# Swapping residues in an antibody against an MmcQ/YjbR protein

The target is an MmcQ/YjbR family DNA-binding protein from Actinomycetes.

Target sequence (residues cited without a prefix): MSAAGDRLQDTARKTALSLPDVSHSRPFTPRLDVYKVADKVFLIVTDDPDEQIITVKCEPEHARALERGYASITPGRYLDKRHWISLGPGRGITKQLINDAVEHSYDLVVDG

Starting antibody Fv (H: marks the heavy chain and L: the light, each numbered sequentially): VH: QVQLVQSGAEVRKPGASVKVSCKASGDTFSDQIYSWVRQAPGQGLEWMGSILPRYGDPAYAQKFQGRVTITADESTSTAYMELSSLRSEDTAIYYCARFDPADEVFDSWGKGTLVTVSS VL: DIQMTQSPSTLSASIGDRVTITCRASEGIRSTLAWYQQKPGKAPKLLIYKADSLESGAPSRFSGSGSGTDFTLTISSLQPDDFATYYCQQSKDLPYTFGGGTKLEIK

The two are predicted to dock like this:
């Protein structure tokens, strides 16, 4: 685990919990903390000290752009790889990028 | 896309244990969630538990807690379910299925393994 | 546990008929509902997720509707391949639970 990974995940959790009507639980494994709004998943925080990632919903074209632009952004783990991305700590993974990714995922789930 | 190949039918006596295997085709086995769902003859479907192989920490339905053990072997891309202290009411087809955690559905299924428990 | 009640338990219909199958949850589940088709001797197959989203590869004659506690699976024009048992599944709370099934038979 790393300080950058801790900051990534802490930022994501704080942002998610600041949004309306968010709940979270660990419904299928203690390693995945799953955040929901209106019973729909928008954020998964992976409790793995060796690989600290978050997973969020993303529009397919935007997801491809992020995957091309950031080494630490990959197709979504556990999920439909077209509509989900995973973010790890790395170059360019700023607090603003993390906040924007979480908020965008929330908006996609609420509006969808 | 993922294919799930299950082990063959089993016959057991009450009080015994059975272990069913589910081999997944694909290079992402460790990062997919695999679940076990059973179906008694002429009955509906019942979720038993799930595992994410990378971590090896399964989740169980409380009804089966203490009797079921779900494991995974990353080197062979195979998930396992072991049910102990078998009773006649455990006679069922045991399915493995891939679980999608975003939509919370079972989107790929094995063909099932019949386990018969009889005296 | 959230109980899922399907009706009818058996439905007889002819090719070309419009068919509806219902599922009722014991408490509100919003839209966290899926539909599965199962043919004799086969595993279940996902048809509908999130109450109304058609799974890739499923025929367009299948549709789902509903939210809260009352849900419907509709087949717009019944085909021979559609004679099967249909199950609903809720995903709001653990344990995930299934309805008792609706067997769709040829009339």
């Amino acid at each position: 685990m790393s300080a950058a990974g801790d900051r990534l995940q802490d930022t994501a959790r704080k942002t998610a919990l600041s949004l309306p009507d968010v709940s979270h639980s660990r419904p299928f494994t203690p390693r995945l903390d799953v955040y929901k709004v209106a019973d729909k998943v928008f954020l998964i925080v992976t409790d793995d000290p060796d690989e600290q990632i978050i997973t969020v919903k993303c529009e397919p074209e935007h997801a491809r752009a992020l995957e091309r632009g950031y080494a630490s952004i990959t197709p979504g783990r556990y999920l439909d790889k077209r509509h989900w991305i995973s973010l790890g700590p790395g170059r360019g993974i700023t607090k603003q990028l993390i906040n924007d990714a979480v908020e965008h995922s929330y908006d996609l789930v609420v509006d969808g | 896309q993922v294919q799930l190949v299950q082990s063959g039918a089993e016959v057991r006596k009450p009080g015994a244990s059975v272990k069913v295997s589910c081999k997944a085709s694909g290079d992402t086995f460790s990062d997919q969630i695999y679940s076990w769902v059973r179906q008694a003859p002429g009955q509906g479907l019942e979720w038993m538990g799930s595992i994410l192989p990378r971590y090896g920490d399964p989740a169980y339905a409380q009804k089966f807690q203490g009797r079921v053990t779900i494991t995974a072997d990353e080197s062979t891309s195979t998930a396992y379910m072991e049910l102990s202290s078998l009773r006649s009411e455990d006679t069922a087809i045991y399915y493995c299925a891939r679980f999608d955690p975003a939509d919370e559905v079972f989107d790929s299924w094995g063909k099932g393994t019949l386990v018969t428990v009889s005296s | 546990d959230i109980q899922m009640t399907q009706s009818p338990s058996t439905l007889s219909a002819s090719i070309g008929d419009r068919v509806t199958i219902t599922c009722r949850a014991s408490e509100g589940i919003r839209s966290t509902l899926a539909w599965y088709q199962q043919k004799p001797g086969k595993a279940p197959k996902l048809l509908i997720y999130k109450a109304d989203s058609l799974e890739s590869g499923a025929p367009s004659r299948f549709s789902g509707s509903g939210s809260g506690t009352d849900f419907t699976l509709t087949i717009s024009s019944l085909q021979p391949d559609d004679f099967a048992t249909y199950y609903c599944q809720q995903s709001k709370d653990l344990p995930y639970t299934f309805g008792g099934g609706t067997k769709l038979e040829i009339k």

Every structure and effect described here is a computed prediction, not a measurement.

## 1. H:D57E + L:T32I

Would ordering H:D57E + L:T32I give me a better predicted binder than the starting design?

Result: No, a worse one, so the starting design remains the baseline.

H:E57 keeps the salt bridge to R31 but loses the aspartate's backbone hydrogen bond to T29 and its contact with P30. L:I32 sits against D39, as the threonine does. Elsewhere, H:Y55 leaves T46 and L:L94 leaves P27. The longer acid may fit this target loop poorly, though neither swap is tested alone.

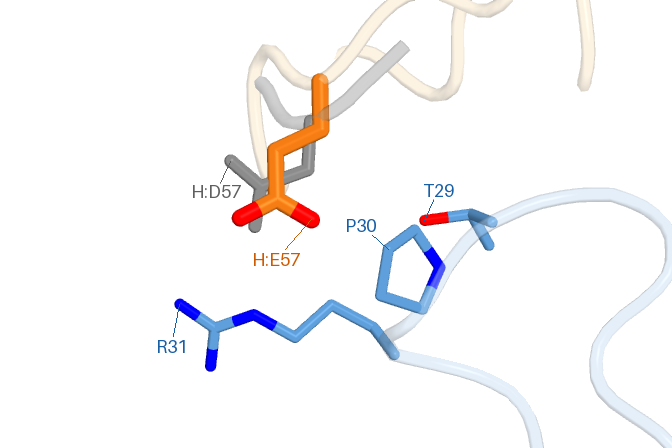
H:D57E beside T29, P30 and R31, with the old side chain gray, the new one orange and target residues blue. Only one of the repeated predictions is pictured each time, with dashes for its possible hydrogen bonds; some don't hold up in repeat predictions, and the text doesn't count them.

## 2. H:D57N + L:Y96M

Answer with up, down or flat: how does H:D57N + L:Y96M affect predicted binding?

Result: Sharply down, and the baseline stays.

This candidate cannot be placed reliably on the target, so its contacts are unknown. Asparagine lacks the charge that pairs H:D57 with R31, and methionine replaces a ring that grazes P27 and F28. Either loss could matter.

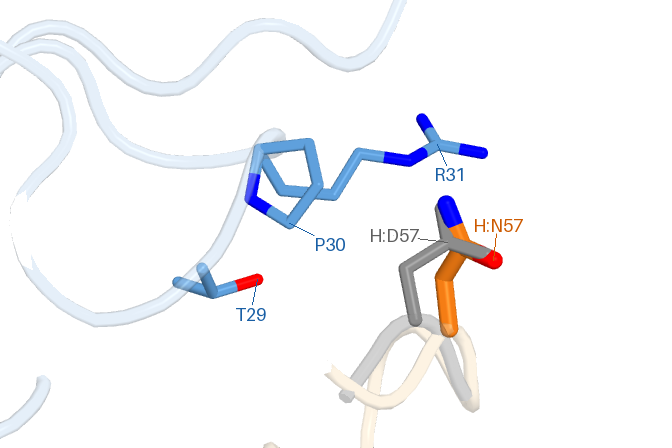
H:D57N with target residues T29, P30 and R31.

## 3. H:Y55N + L:R30G

Up, down or flat: predicted binding after H:Y55N + L:R30G?

Result: Down. Neither swap is kept.

H:Y55 lies against R31, T46 and D48, hydrogen bonding to the last, whereas asparagine reaches only R31. Glycine gives up L:R30's contact with A38 and salt bridge to D39. New salt bridges from H:R54 to E51 and L:K92 to D39 apparently cannot make up for trimming these large side chains.

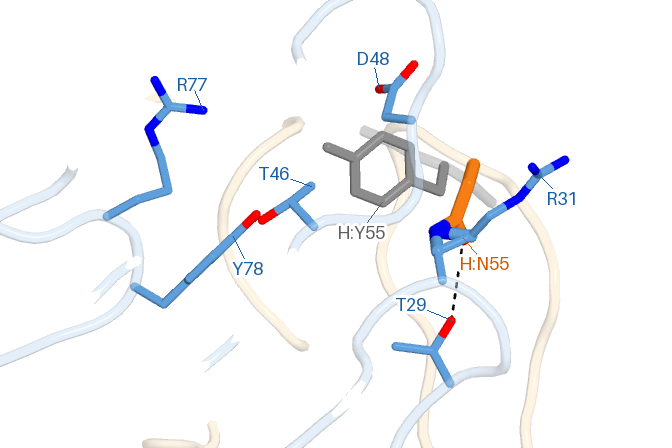
H:Y55N among target residues including R31, T46 and D48.

## 4. H:E104A + L:T32R

Would ordering H:E104A + L:T32R give me a better predicted binder than I have now?

Result: No, a far worse one. The baseline is unchanged.

No dependable complex emerges. Alanine cannot reproduce H:E104's salt bridge to K36, and arginine adds bulk and positive charge where L:T32 meets D39. Both changes could make the binder less welcoming to K36.

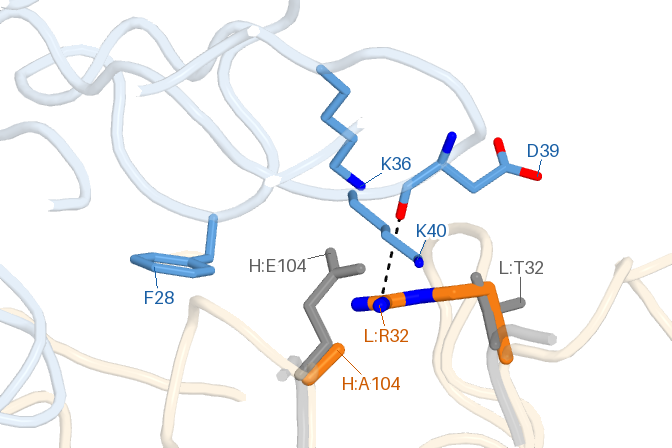
H:E104A + L:T32R with target residues F28, K36, D39 and K40.

## 5. H:Y55W + H:P101M

Answer with up, down or flat: what does H:Y55W + H:P101M do to modelled binding?

Result: Up. This candidate becomes the baseline.

H:W55 retains R31 and T46, trading the tyrosine's hydrogen bond to D48 for contact with T29, L32 and Y78. H:M101 keeps F28 and reaches L32 and Y78 instead of L79. Meanwhile, H:L52 leaves L32 and Y78, and H:D57 loses its salt bridge while engaging T29 more closely. A broad indole and a flexible methionine plausibly cover this hydrophobic patch better, although their contributions cannot be separated.

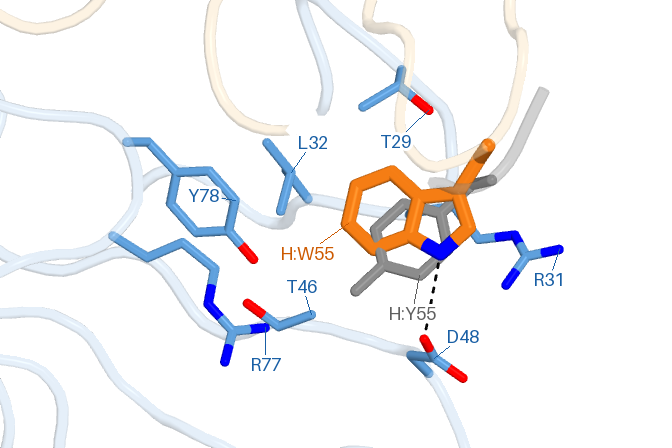
H:Y55W among target residues including T29, R31, L32, T46 and Y78.

## 6. H:D31S + H:M101P

Up, down or flat: expected binding after H:D31S + H:M101P?

Result: Far down. Both swaps are dropped.

The candidate's placement is too uncertain to read contacts from. Serine removes an acid that pairs with R77 and touches Y78, while proline replaces the methionine spanning F28, L32 and Y78. The starting design tolerates that proline, so the serine or the changed surroundings may contribute.

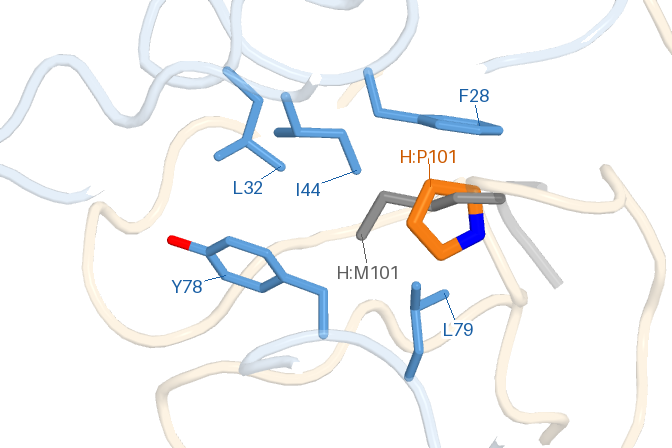
H:M101P with target residues F28, L32, I44, Y78 and L79.

## 7. H:D27T + H:E104R

Is H:D27T + H:E104R expected to give me a better binder than the baseline?

Result: No, a much worse one, and it is set aside.

There is no trustworthy bound structure. In the baseline, H:D27 only brushes K81, while H:E104 forms a salt bridge with K36. Putting a positive arginine opposite that lysine is the likelier cause, though this is an inference.

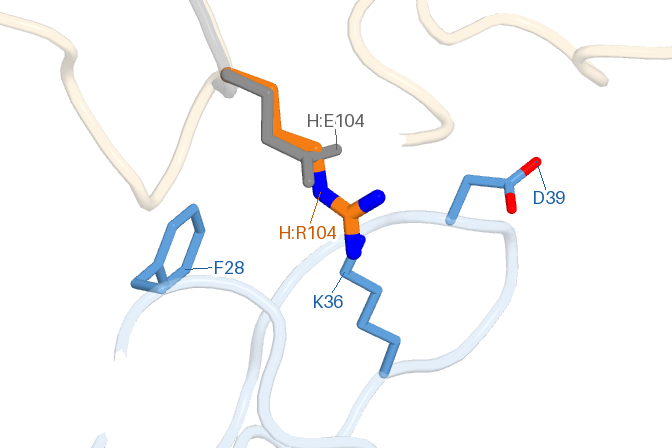
H:E104R, laid onto the earlier design's pose, with target residues F28, K36 and D39.

## 8. L:T32I + L:L94Y

Answer with up, down or flat: how does L:T32I + L:L94Y affect computed binding?

Result: Up. Both swaps join the baseline.

L:L94 hardly reaches P27, but tyrosine rests against F28 and hydrogen bonds to its backbone. L:I32 gives up the threonine's contact with D39 and only skims K36. H:D57 regains its salt bridge to R31 as it eases away from T29, and H:E104 now touches F28. The tyrosine, offering both a ring and a hydroxyl, is a plausible contributor but is not isolated.

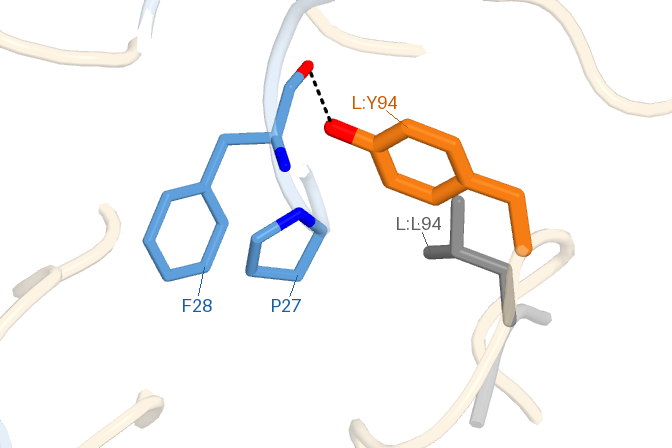
L:L94Y with target residues P27 and F28.

## 9. H:I33L + H:W55N

Up, down or flat: modelled binding after H:I33L + H:W55N?

Result: Down, so the baseline holds.

H:L33 meets F28 as the isoleucine does. H:N55 keeps R31 and the hydrogen bond to D48 that the baseline's tryptophan now makes, but loses L32, T46 and Y78. Although H:L52 picks up L32 and Y78, the outcome suggests that a small polar group cannot replace the large ring.

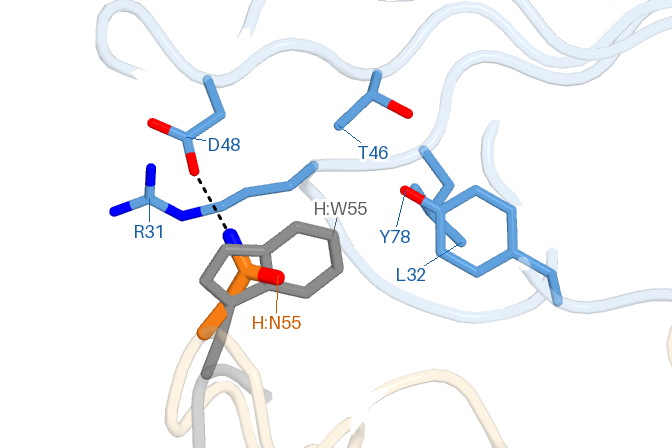
H:W55N with target residues R31, L32, T46, D48 and Y78.

## 10. H:D57N + H:A102F

Would ordering H:D57N + H:A102F give me a better predicted binder?

Result: No, a worse one. Neither swap carries forward.

H:A102 only grazes V41, L79 and W84, whereas phenylalanine presses against them and against I44 and Y78. However, H:N57 loses the salt bridge to R31, H:R54 loses its bridge to E51, and H:W55 leaves Y78. The lost charge pairs may outweigh the added packing, or the ring may disturb its neighbours.

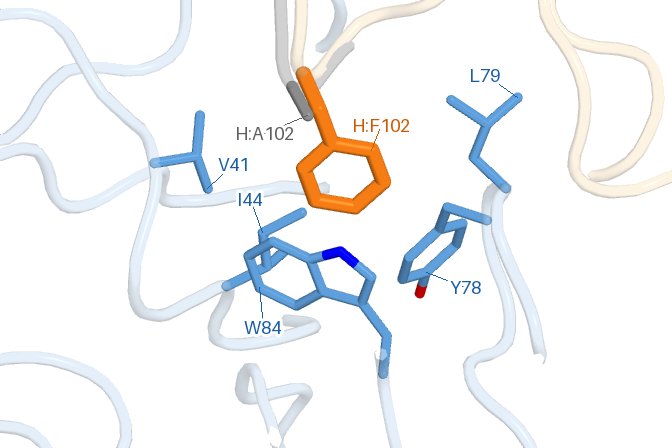
H:A102F with target residues V41, I44, Y78, L79 and W84.

## 11. H:T28D + H:A102Y

Answer with up, down or flat: how does H:T28D + H:A102Y affect predicted binding?

Result: Up. This is the new baseline.

H:T28 scarcely reaches K81, while aspartate settles against it in a salt bridge. H:Y102 turns the alanine's glancing contacts with V41 and W84 into firm packing, and the existing salt bridges survive. Both the charge pairing and the fuller hydrophobic contact could help.

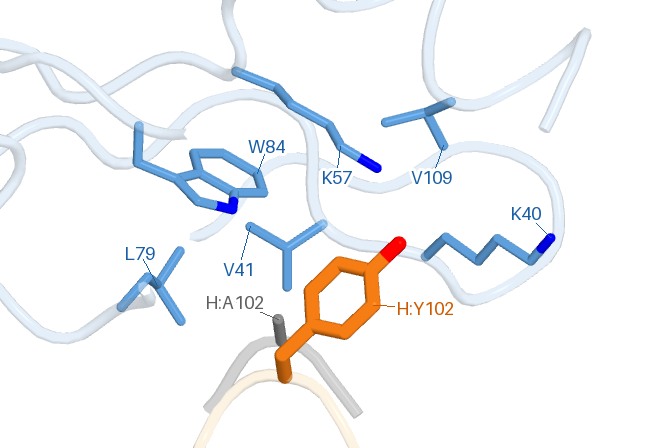
H:A102Y among target residues including K40, V41, L79 and W84.

## 12. L:R30D + L:Y94V

Up, down or flat: computed binding after L:R30D + L:Y94V?

Result: Down. The baseline stands.

L:R30's salt bridge with D39 gives way to an acid facing an acid. L:V94 loses the tyrosine's packing and backbone hydrogen bond with F28. Repulsion and lost reach are both reasonable explanations.

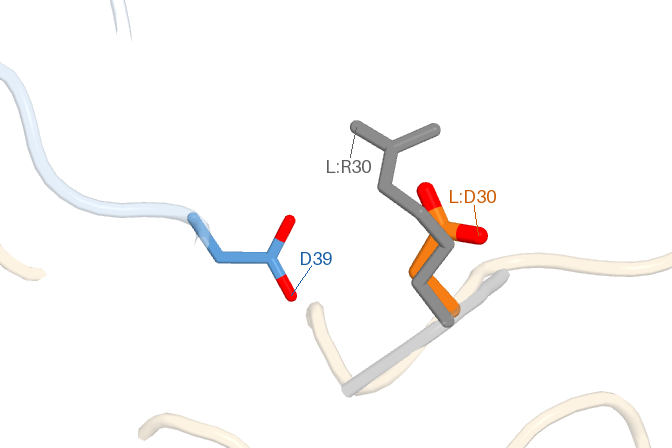
L:R30D with target residue D39.

## 13. H:D31E + H:M101F

Is H:D31E + H:M101F predicted to give me a better binder than I have now?

Result: No, a far worse one, so it is discarded.

H:E31 touches R77 and Y78, as the aspartate does. H:F101 keeps the methionine's F28, L32 and Y78 and adds V34, I44 and L79. These contacts do not explain the drop. A rigid ring might strain the fit, but that is a guess.

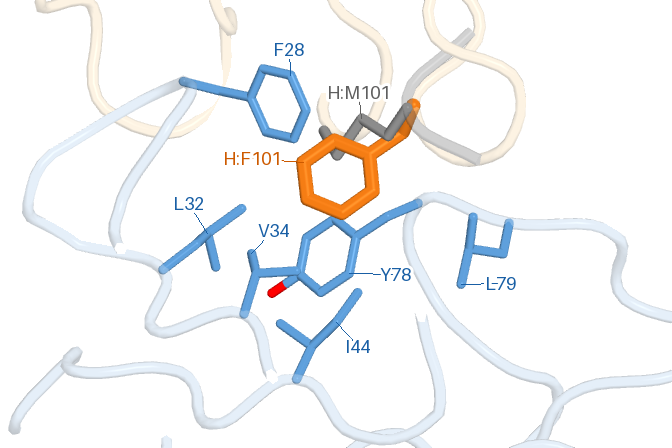
H:M101F with target residues F28, L32, V34, I44, Y78 and L79.

## 14. H:W55Y + H:Y102A

Answer with up, down or flat: what does H:W55Y + H:Y102A do to expected binding?

Result: Down. The baseline keeps H:W55 and H:Y102.

H:Y55 still meets R31 and D48, but loses L32, T46, Y78 and the hydrogen bond to D48. H:A102 falls back to faint contact with V41 and W84. Undoing these earlier swaps together suggests that at least one of the larger rings is useful.

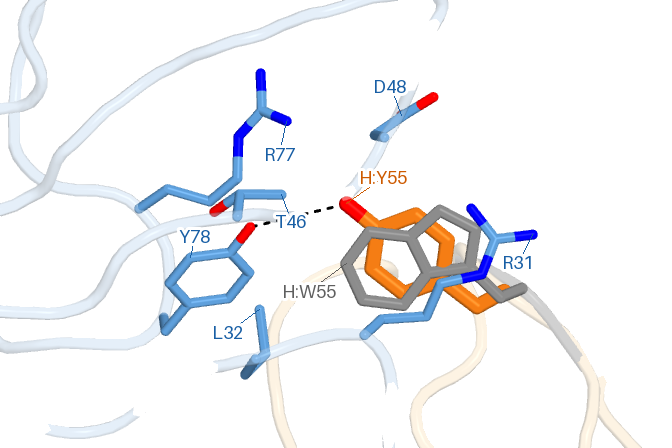
H:W55Y among target residues including R31, L32, T46, D48 and Y78.

## 15. H:I33M + L:Y96N

Up, down or flat: predicted binding after H:I33M + L:Y96N?

Result: Steeply down. Neither swap is adopted.

H:M33 preserves the contact with F28, and L:N96 loses only a light touch on P27 and F28. L:R30 stops packing against D39, and L:K50 comes near the like-charged K36. Such modest changes hardly account for so large a fall. Perhaps the original residues help shape the binder's loops.

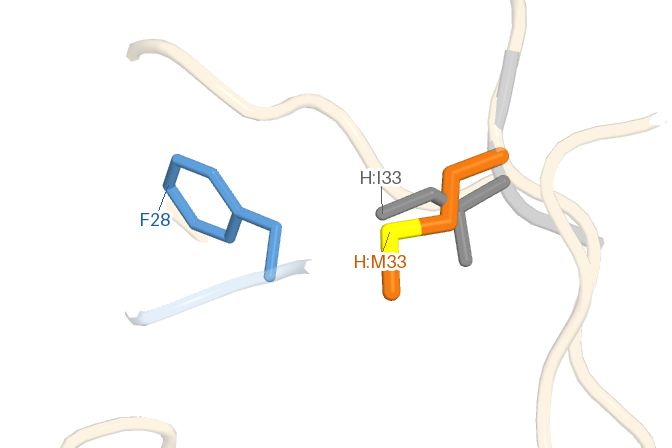
H:I33M with target residue F28.

## 16. H:D57L + L:Y94V

Would ordering H:D57L + L:Y94V give me a better predicted binder than the baseline?

Result: No, a worse one. The baseline remains.

H:L57 cannot form the salt bridge and merely brushes T29 and R31. L:V94 loses the tyrosine's hold on F28, and H:E104 also leaves that ring. A new contact between H:Y102 and K40 seems too little to compensate.

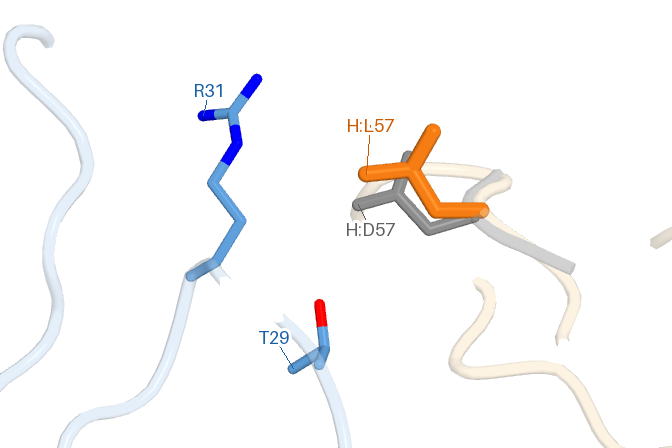
H:D57L with target residues T29 and R31.

## The best design

Candidate 11 is the best overall, with far better predicted binding than the start. It carries H:T28D + H:Y55W + H:P101M + H:A102Y + L:T32I + L:L94Y, and its interface is modelled with confidence.

Final sequence: VH: QVQLVQSGAEVRKPGASVKVSCKASGDDFSDQIYSWVRQAPGQGLEWMGSILPRWGDPAYAQKFQGRVTITADESTSTAYMELSSLRSEDTAIYYCARFDMYDEVFDSWGKGTLVTVSS VL: DIQMTQSPSTLSASIGDRVTITCRASEGIRSILAWYQQKPGKAPKLLIYKADSLESGAPSRFSGSGSGTDFTLTISSLQPDDFATYYCQQSKDYPYTFGGGTKLEIK

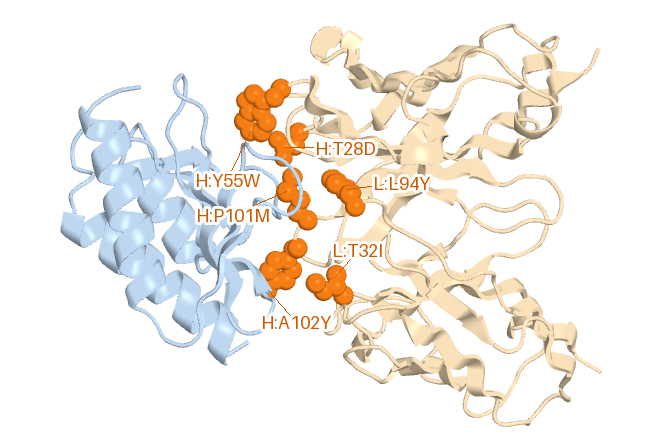
The final complex, with the target pale blue, the binder pale orange and side chains that differ from the start as orange spheres.

## What this target wants from a binder

Because every candidate pairs its swaps, preferences at single positions are inferences. The predictions favor hydrophobic cover for F28, L32 and Y78. H:I33, H:F99, H:M101 and L:Y94 gather around F28, with the tyrosine also bonding to its backbone. The broad H:W55 and flexible H:M101 share L32 and Y78, while the aromatic H:Y102 extends the interface to V41 and W84.

Around that core, they favor complementary charges: H:D28 for K81, H:D57 for R31, H:E104 for K36, H:R54 for E51 and L:R30 for D39.

They disfavor candidates that neutralize or reverse the charge of H:D57, H:E104 or L:R30, shrink H:W55 or L:Y94, or replace L:Y96, however slight its contact looks. Extra contact alone is no guarantee either: the candidates with H:F101 or H:F102 reach more of the target at those positions, yet are predicted to bind worse.